Interviewer: The target is the antitoxin VbhA domain-containing protein from Corynebacterium.

Target sequence: MTMMNPTERINKDQLRQIRNDLASAEIEGQSRAPEDEKILAAYYLGEVSEQESFESLLKAAGVHPPYPSINHDFD

Starting binder: SLKEIEKKLKIKKLLEKLKKNLKPVLSQPPSPQAEAILNMITRMARKAIAKILGKSVSEISHEELKKLIKEIVKNN

Structure prediction before any mutation:
Amino acid sequence: MTMMNPTERINKDQLRQIRNDLASAEIEGQSRAPEDEKILAAYYLGEVSEQESFESLLKAAGVHPPYPSINHDFD
Amino acid sequence: SLKEIEKKLKIKKLLEKLKKNLKPVLSQPPSPQAEAILNMITRMARKAIAKILGKSVSEISHEELKKLIKEIVKNN
Repeated sequence: MTMMNPTERINKDQLRQIRNDLASAEIEGQSRAPEDEKILAAYYLGEVSEQESFESLLKAAGVHPPYPSINHDFD
Repeated sequence: SLKEIEKKLKIKKLLEKLKKNLKPVLSQPPSPQAEAILNMITRMARKAIAKILGKSVSEISHEELKKLIKEIVKNN
């Protein structure tokens, strides 16, 4: 059995939300970022934390560590 | 009133922390990752602000808050 991607394990509404999150409202286009979709899907499944998903997206955007902690922002 | 001032200060403090966290990613050219981070942070901030104000999350517009956050980061 092949291992299912996180994007294949979430529901349709969650996948739509993820794709909307990655789309720019100012730029028309189908900017798909499959690795970023996997990061967000794993977060929605509870497999990675908010902090882990935040750091993974920053890394993918080319931001170098150290990464800020978002948990202290909302306490 | 003192309670209203306290709420405004908490929200101001939250927004200053968000500015520090978002500036590195939002000062770059637009990207899917930056957009996703902005949307995540906006949703988290929306919940936090609703809690501070004692309001339902539905009373705080996601798109208006997102626009405010972008302007704060852009303006230093």

Designer: All structures and binding effects discussed here are computed predictions, not measurements.

Interviewer: The first round puts leucine in place of Ala48, in the binder's second helix. What happens?

Designer: It is expected to hurt. Alanine only grazes the target's Phe74, and the leucine variant has no reliably modelled pose. There may be too little room for a larger side chain. The starting binder remains the current lead.

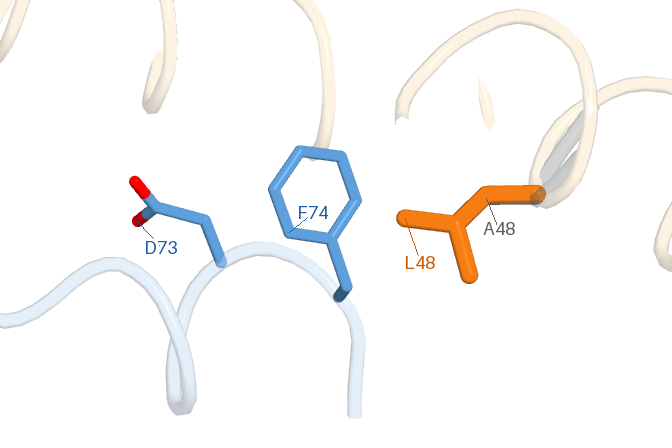
Leucine (orange) in place of Ala48 (gray), overlaid on the earlier pose beside target Asp73 and Phe74 (blue). In every panel, a dashed line is a polar contact in that particular model; the text counts only contacts that most of the models share.

Interviewer: What about serine in place of Gln33, early in that helix?

Designer: Predicted binding is improved, and this becomes the current lead. Serine keeps glutamine's hydrogen bond to target Asp36 and its packing against Ala60 and Ala61, while binder Ile41 gains contact with target Ile70. A shorter side chain seems to fit more easily.

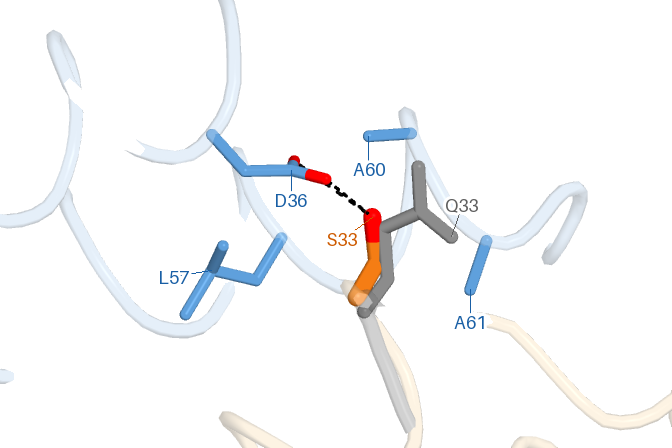
Serine in place of Gln33, with target Asp36, Leu57, Ala60 and Ala61.

Interviewer: And alanine in place of Ile37, one turn along?

Designer: That is predicted to strengthen binding, so it is carried forward too. Alanine still meets target Phe54 and Leu57 but gives up Leu58. Binder Asn21, Val25 and Ala36 gain contacts with target Ile70, Val63 and Leu57, respectively, though binder Pro32 leaves target Ala33. Less bulk may let the neighbors settle closer.

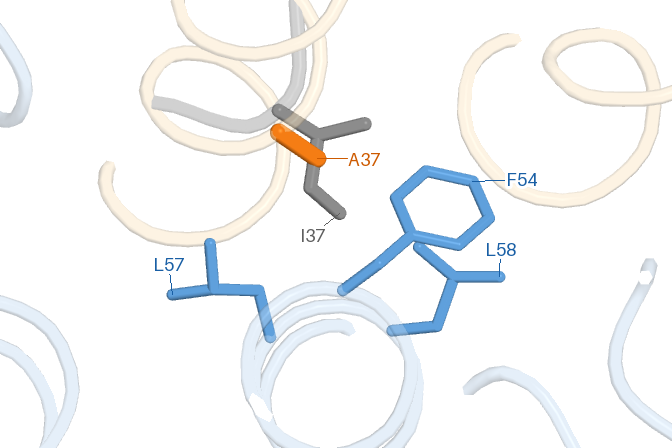
Alanine in place of Ile37, with target Phe54, Leu57 and Leu58.

Interviewer: How does tyrosine in place of Pro32 fare, at the start of the second helix?

Designer: Predicted binding is essentially unchanged, so proline stays. Tyrosine retains contact with target Leu22 and Gln30 and adds Ile27, Ser31 and Arg32. Binder Asn39 and Lys66 also gain hydrogen bonds to target Ser24. However, binder Ala36 loses its backbone hydrogen bond and packing with target Asp21, perhaps cancelling those gains.

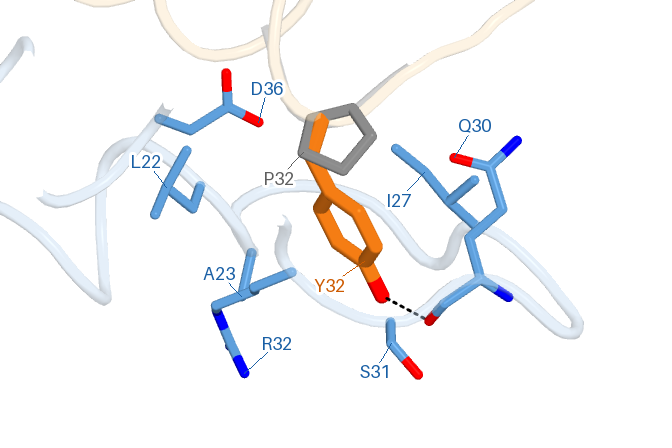
Tyrosine in place of Pro32, with target Leu22, Ile27, Gln30, Ser31 and Arg32.

Interviewer: What does alanine in place of Ser31 do, in the preceding loop?

Designer: It is expected to reduce affinity. Serine brushes target Ile27 and Ala61, whereas alanine rests against Ala61. Meanwhile, binder Pro32 loses target Leu22, and binder Ala36 loses its backbone bond and packing with target Asp21. The mutation may shift the start of the helix.

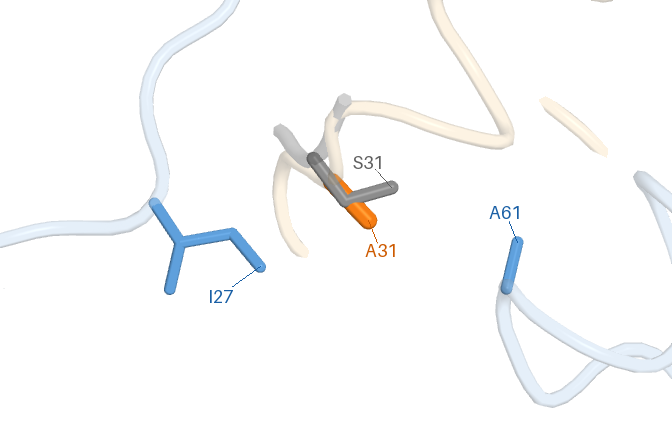
Alanine in place of Ser31, with target Ile27 and Ala61.

Interviewer: Back in the second helix, what about isoleucine in place of Ala34?

Designer: Predicted affinity stays about level, and the current lead stands. Isoleucine turns a glancing contact with target Ala61 into closer packing, but binder Asn21 and Val25 lose target Ile70 and Val63. It looks like an even trade.

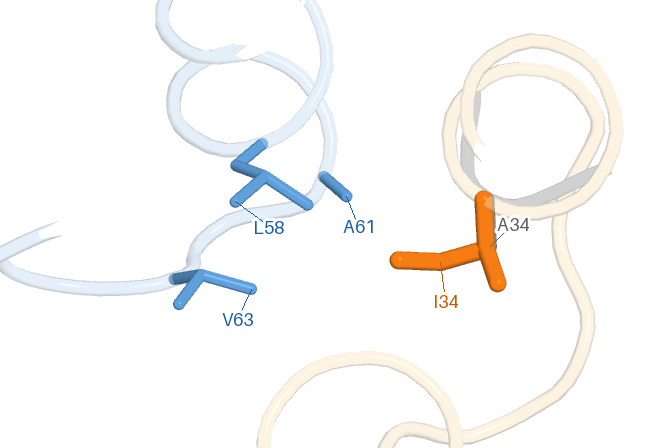
Isoleucine in place of Ala34, with target Leu58, Ala61 and Val63.

Interviewer: And histidine in place of Ser33, next door?

Designer: This is predicted to weaken binding. Histidine makes the same hydrogen bond to target Asp36 and still meets Ala60 and Ala61. New contacts form elsewhere, but binder Pro32 and Ala36 part from target Leu22 and Asp21, backbone bond included. Like glutamine, the ring may be too bulky here.

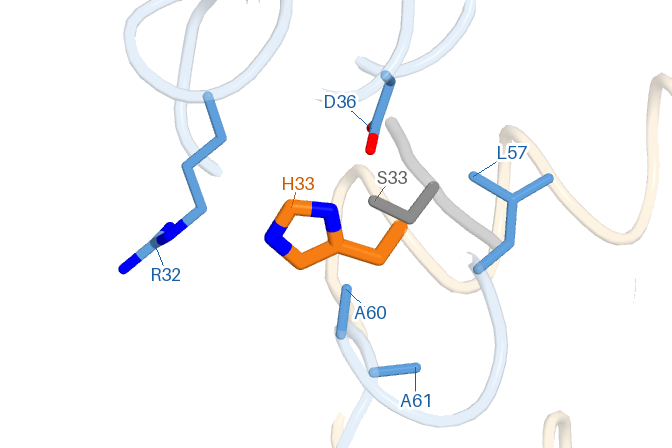
Histidine in place of Ser33, with target Asp36, Ala60 and Ala61.

Interviewer: What comes of valine in place of Ala37?

Designer: Predicted binding is about the same, so alanine stays. Valine reaches target Leu58 as well as Phe54 and Leu57, while contacts elsewhere are exchanged: binder Gln28 gains target Gly62, for example, and binder Met40 loses target Tyr43. The site apparently tolerates valine better than the larger isoleucine.

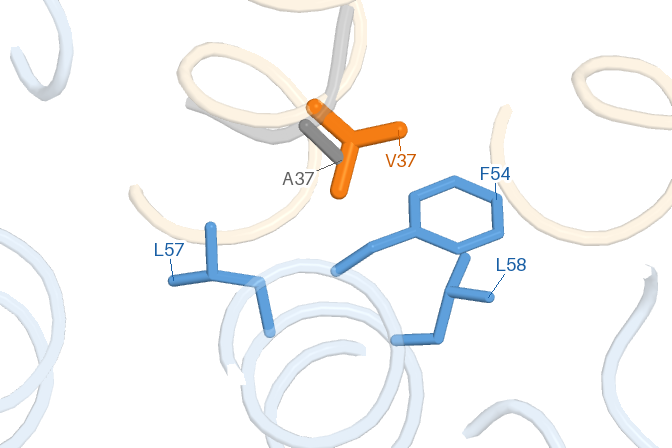
Valine in place of Ala37, with target Phe54, Leu57 and Leu58.

Interviewer: The next round has lysine in place of Asn39, also in the second helix.

Designer: That is predicted to destabilize the complex severely. Asparagine lies against target Asp21 and hydrogen-bonds to its backbone. Lysine yields no trustworthy pose, so its contacts are unknown. Although its charge complements aspartate, it probably cannot reproduce the short amide's geometry.

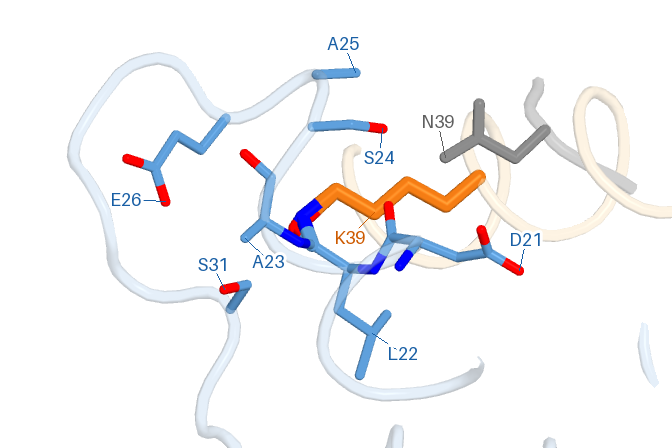
Lysine in place of Asn39, with target Asp21, Leu22, Ala23 and Ser24.

Interviewer: Returning to the loop, how about isoleucine in place of Ser31?

Designer: It is expected to hurt badly. Serine's light contacts with target Ile27 and Ala61 explain little, and the variant cannot be placed with confidence. Since alanine also fares worse, the loop may depend on a small, polar residue for its shape.

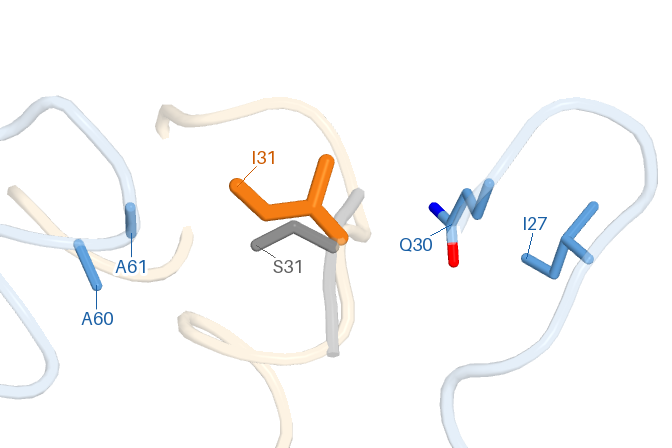
Isoleucine in place of Ser31, with target Ile27, Gln30, Ala60 and Ala61.

Interviewer: And valine in place of Arg43, in the second helix?

Designer: Predicted binding is sharply reduced. Arginine forms a salt bridge with target Asp21 and a hydrogen bond to target Tyr44. No dependable pose emerges for valine, but a short hydrocarbon side chain can supply neither interaction, which likely explains the drop.

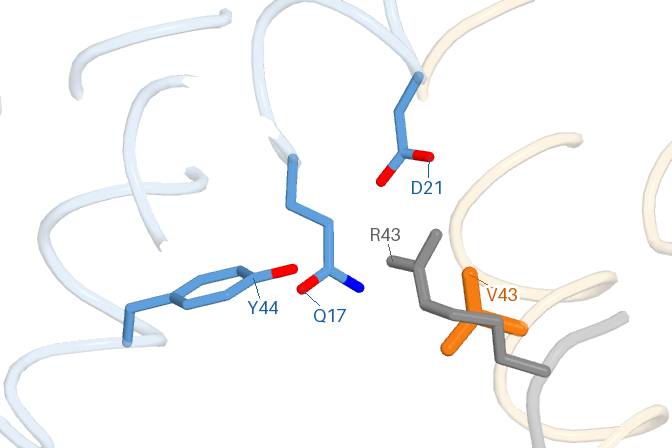
Valine in place of Arg43, with target Gln17, Asp21 and Tyr44.

Interviewer: In the first helix, what does glycine in place of Pro24 do?

Designer: Affinity is expected to fall. Proline skims target Val63 and Pro68, glycine only Val63, and binder Arg43 loses its hydrogen bond to target Tyr44. With so little direct contact involved, glycine's flexibility may be the cause.

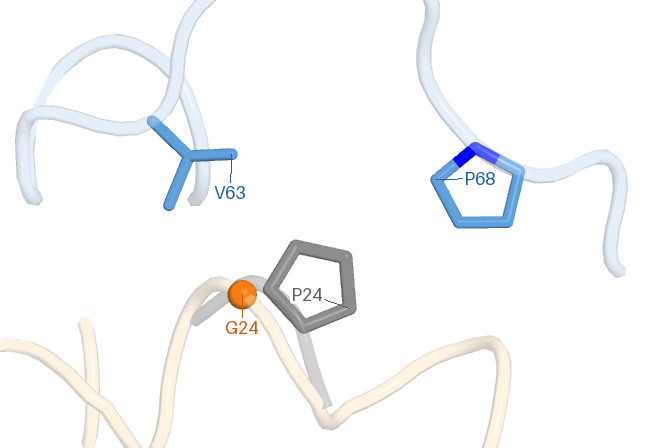
Glycine in place of Pro24, with target Val63 and Pro68.

Interviewer: What about valine in place of Glu35, in the second helix?

Designer: It is predicted to weaken binding greatly. Glutamate makes only faint contact with target Asp21 and Ala23, while valine sits against target Ala25. Binder Met40 gains target Glu50, but binder Asn21, Val25 and Pro32 lose target Ile70, Val63 and Leu22. Valine suits helices poorly and may shift the binder, though the contacts hardly explain so large an effect.

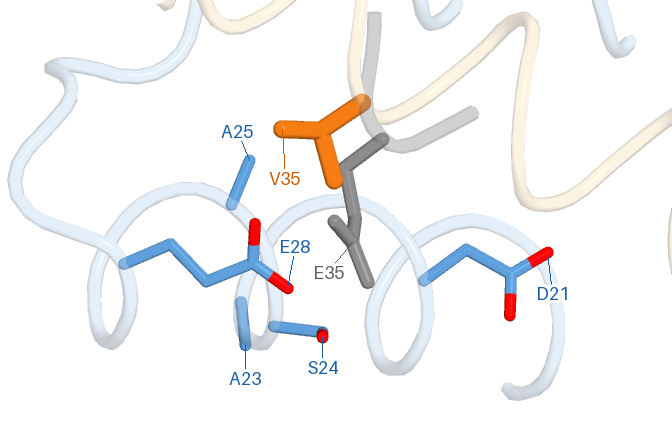
Valine in place of Glu35, with target Asp21, Ala23, Ser24 and Ala25.

Interviewer: And isoleucine in place of Met40, midway along that helix?

Designer: A large loss of affinity is predicted. Methionine nestles against target Tyr43, Ser53 and Phe54. Isoleucine keeps Ser53 but swaps the aromatic partners for target Leu40 and Leu57. The binder also loses packing with target Val63 and Leu22, and its Ala36 loses the backbone bond to target Asp21. A branched chain probably cannot follow methionine's flexible path.

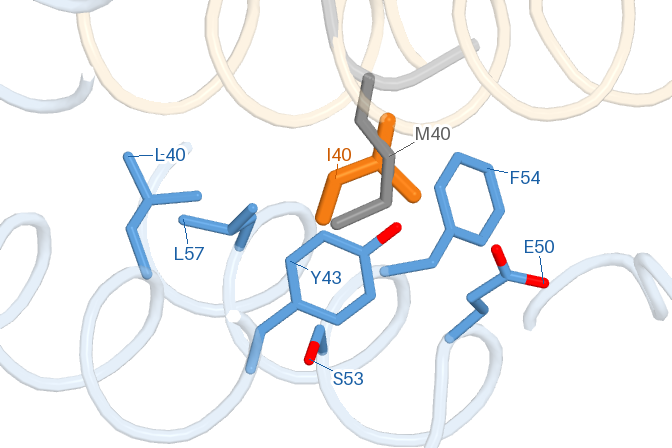
Isoleucine in place of Met40, with target Leu40, Tyr43, Ser53, Phe54 and Leu57.

Interviewer: How does the binder fare with tyrosine in place of Arg43?

Designer: This is expected to hurt a great deal, and the pose is too uncertain to read. Tyrosine can form hydrogen bonds but lacks the charge to pair with target Asp21. Together with valine's result, that suggests arginine's charge and reach matter here.

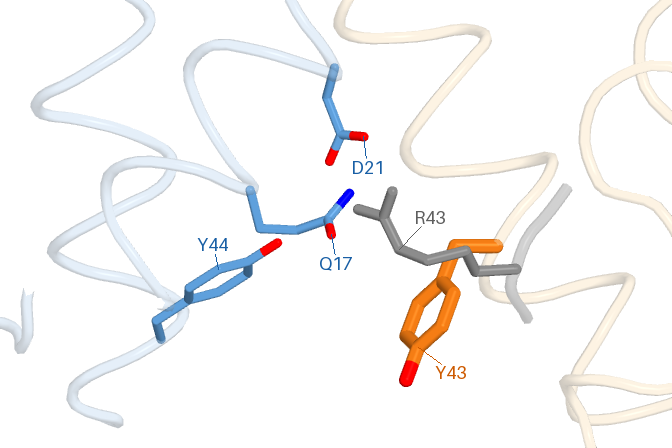
Tyrosine in place of Arg43, with target Gln17, Asp21 and Tyr44.

Interviewer: And with tryptophan in place of Met40?

Designer: It is predicted to destabilize the complex strongly. The ring keeps target Ser53 and Phe54 and adds Leu40, Glu50, Leu57 and Ile70, yet loses target Tyr43, as isoleucine does. Binder Pro32 and Ala36 also lose their hold on target Leu22 and Asp21. The extra bulk may wedge the helix out of position.

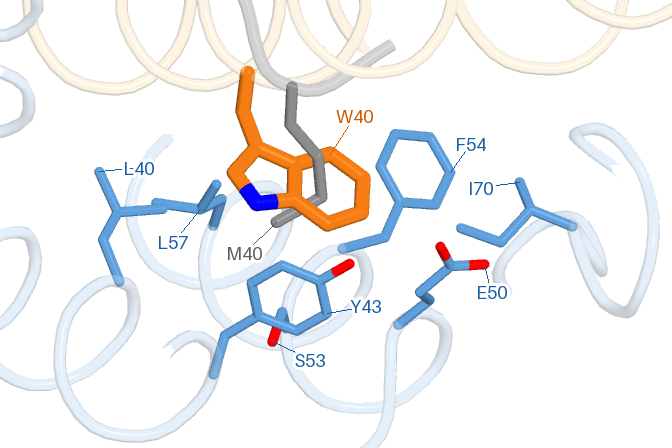
Tryptophan in place of Met40, with target Tyr43, Glu50, Ser53, Phe54 and Ile70.

Interviewer: What follows from leucine in place of Val25, in the first helix?

Designer: Predicted binding is reduced. Valine touches target Leu58 and Val63, whereas leucine keeps only Leu58, and the backbone bond between binder Ala36 and target Asp21 disappears. Both side chains are hydrophobic, so shape is the likely difference.

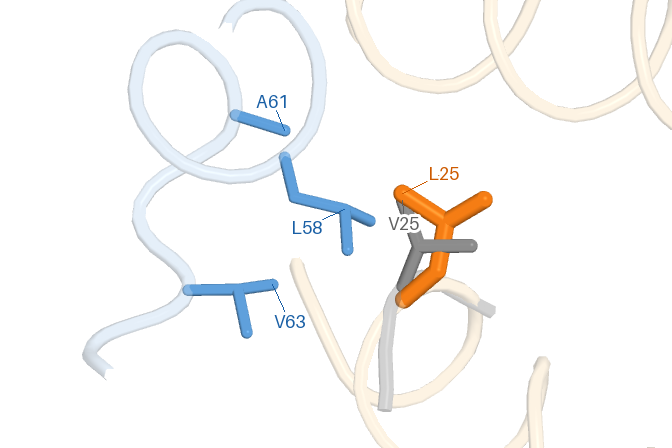
Leucine in place of Val25, with target Leu58, Ala61 and Val63.

Interviewer: And alanine in place of Ser33, in the second helix?

Designer: It is expected to enhance affinity greatly, and becomes the current lead. Alanine gives up the hydrogen bond to target Asp36, keeps Ala60 and Ala61, and adds Leu57. Binder Ala36 also gains target Leu40. A small, helix-favoring residue seems to suit this nonpolar patch better than a polar group that must shed water.

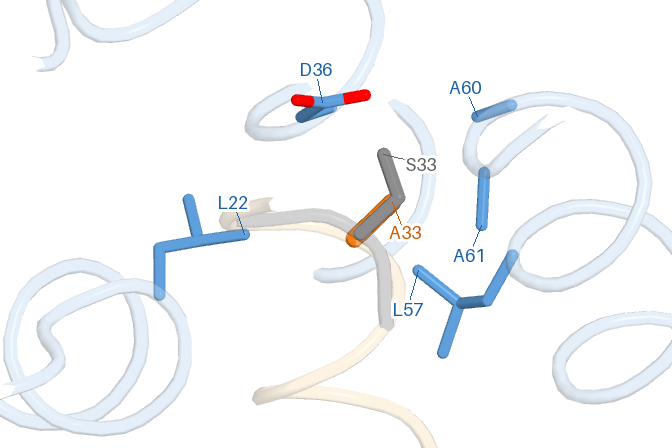
Alanine in place of Ser33, with target Asp36, Leu57, Ala60 and Ala61.

Interviewer: Which design is best overall?

Designer: The one with alanine in place of both Gln33 and Ile37. Its predicted binding is far better than the starting binder's, and its interface is modelled with confidence.

Final binder: SLKEIEKKLKIKKLLEKLKKNLKPVLSQPPSPAAEAALNMITRMARKAIAKILGKSVSEISHEELKKLIKEIVKNN

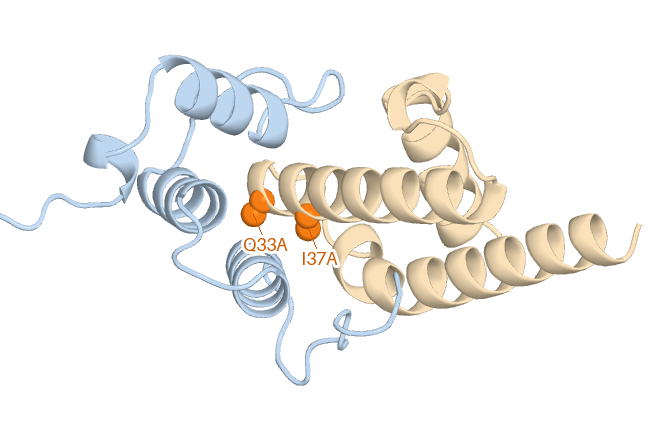
The final complex, with the target pale blue, the binder pale orange and the changed side chains, Ala33 and Ala37, as orange spheres.

Interviewer: So what does this target want from a binder?

Designer: The predictions favor a second helix that lies close against the target. That means alanine at binder position 33, facing target Leu57, Ala60 and Ala61, and alanine or valine at 37, facing target Phe54 and Leu57. Position 40 favors flexible methionine against target Tyr43 and Phe54.

Target Asp21 is the modelled polar anchor, engaged by the binder's Ala36 backbone, Asn39 amide and positively charged Arg43. Further out, binder Val25 fits target Leu58 and Val63, and binder Leu14, Leu18, Ile41, Met44 and Ala48 surround target Phe74, though of that last group only Ala48 is varied here.

The predictions also favor keeping the binder's Pro24, Ser31 and Glu35, despite their modest contacts. They argue against bulk at 33 and 48, branching or a large ring at 40, and losing the amide at 39 or the charge at 43. A side chain that touches more of the target is not necessarily expected to bind better, especially if it pulls its neighbors away.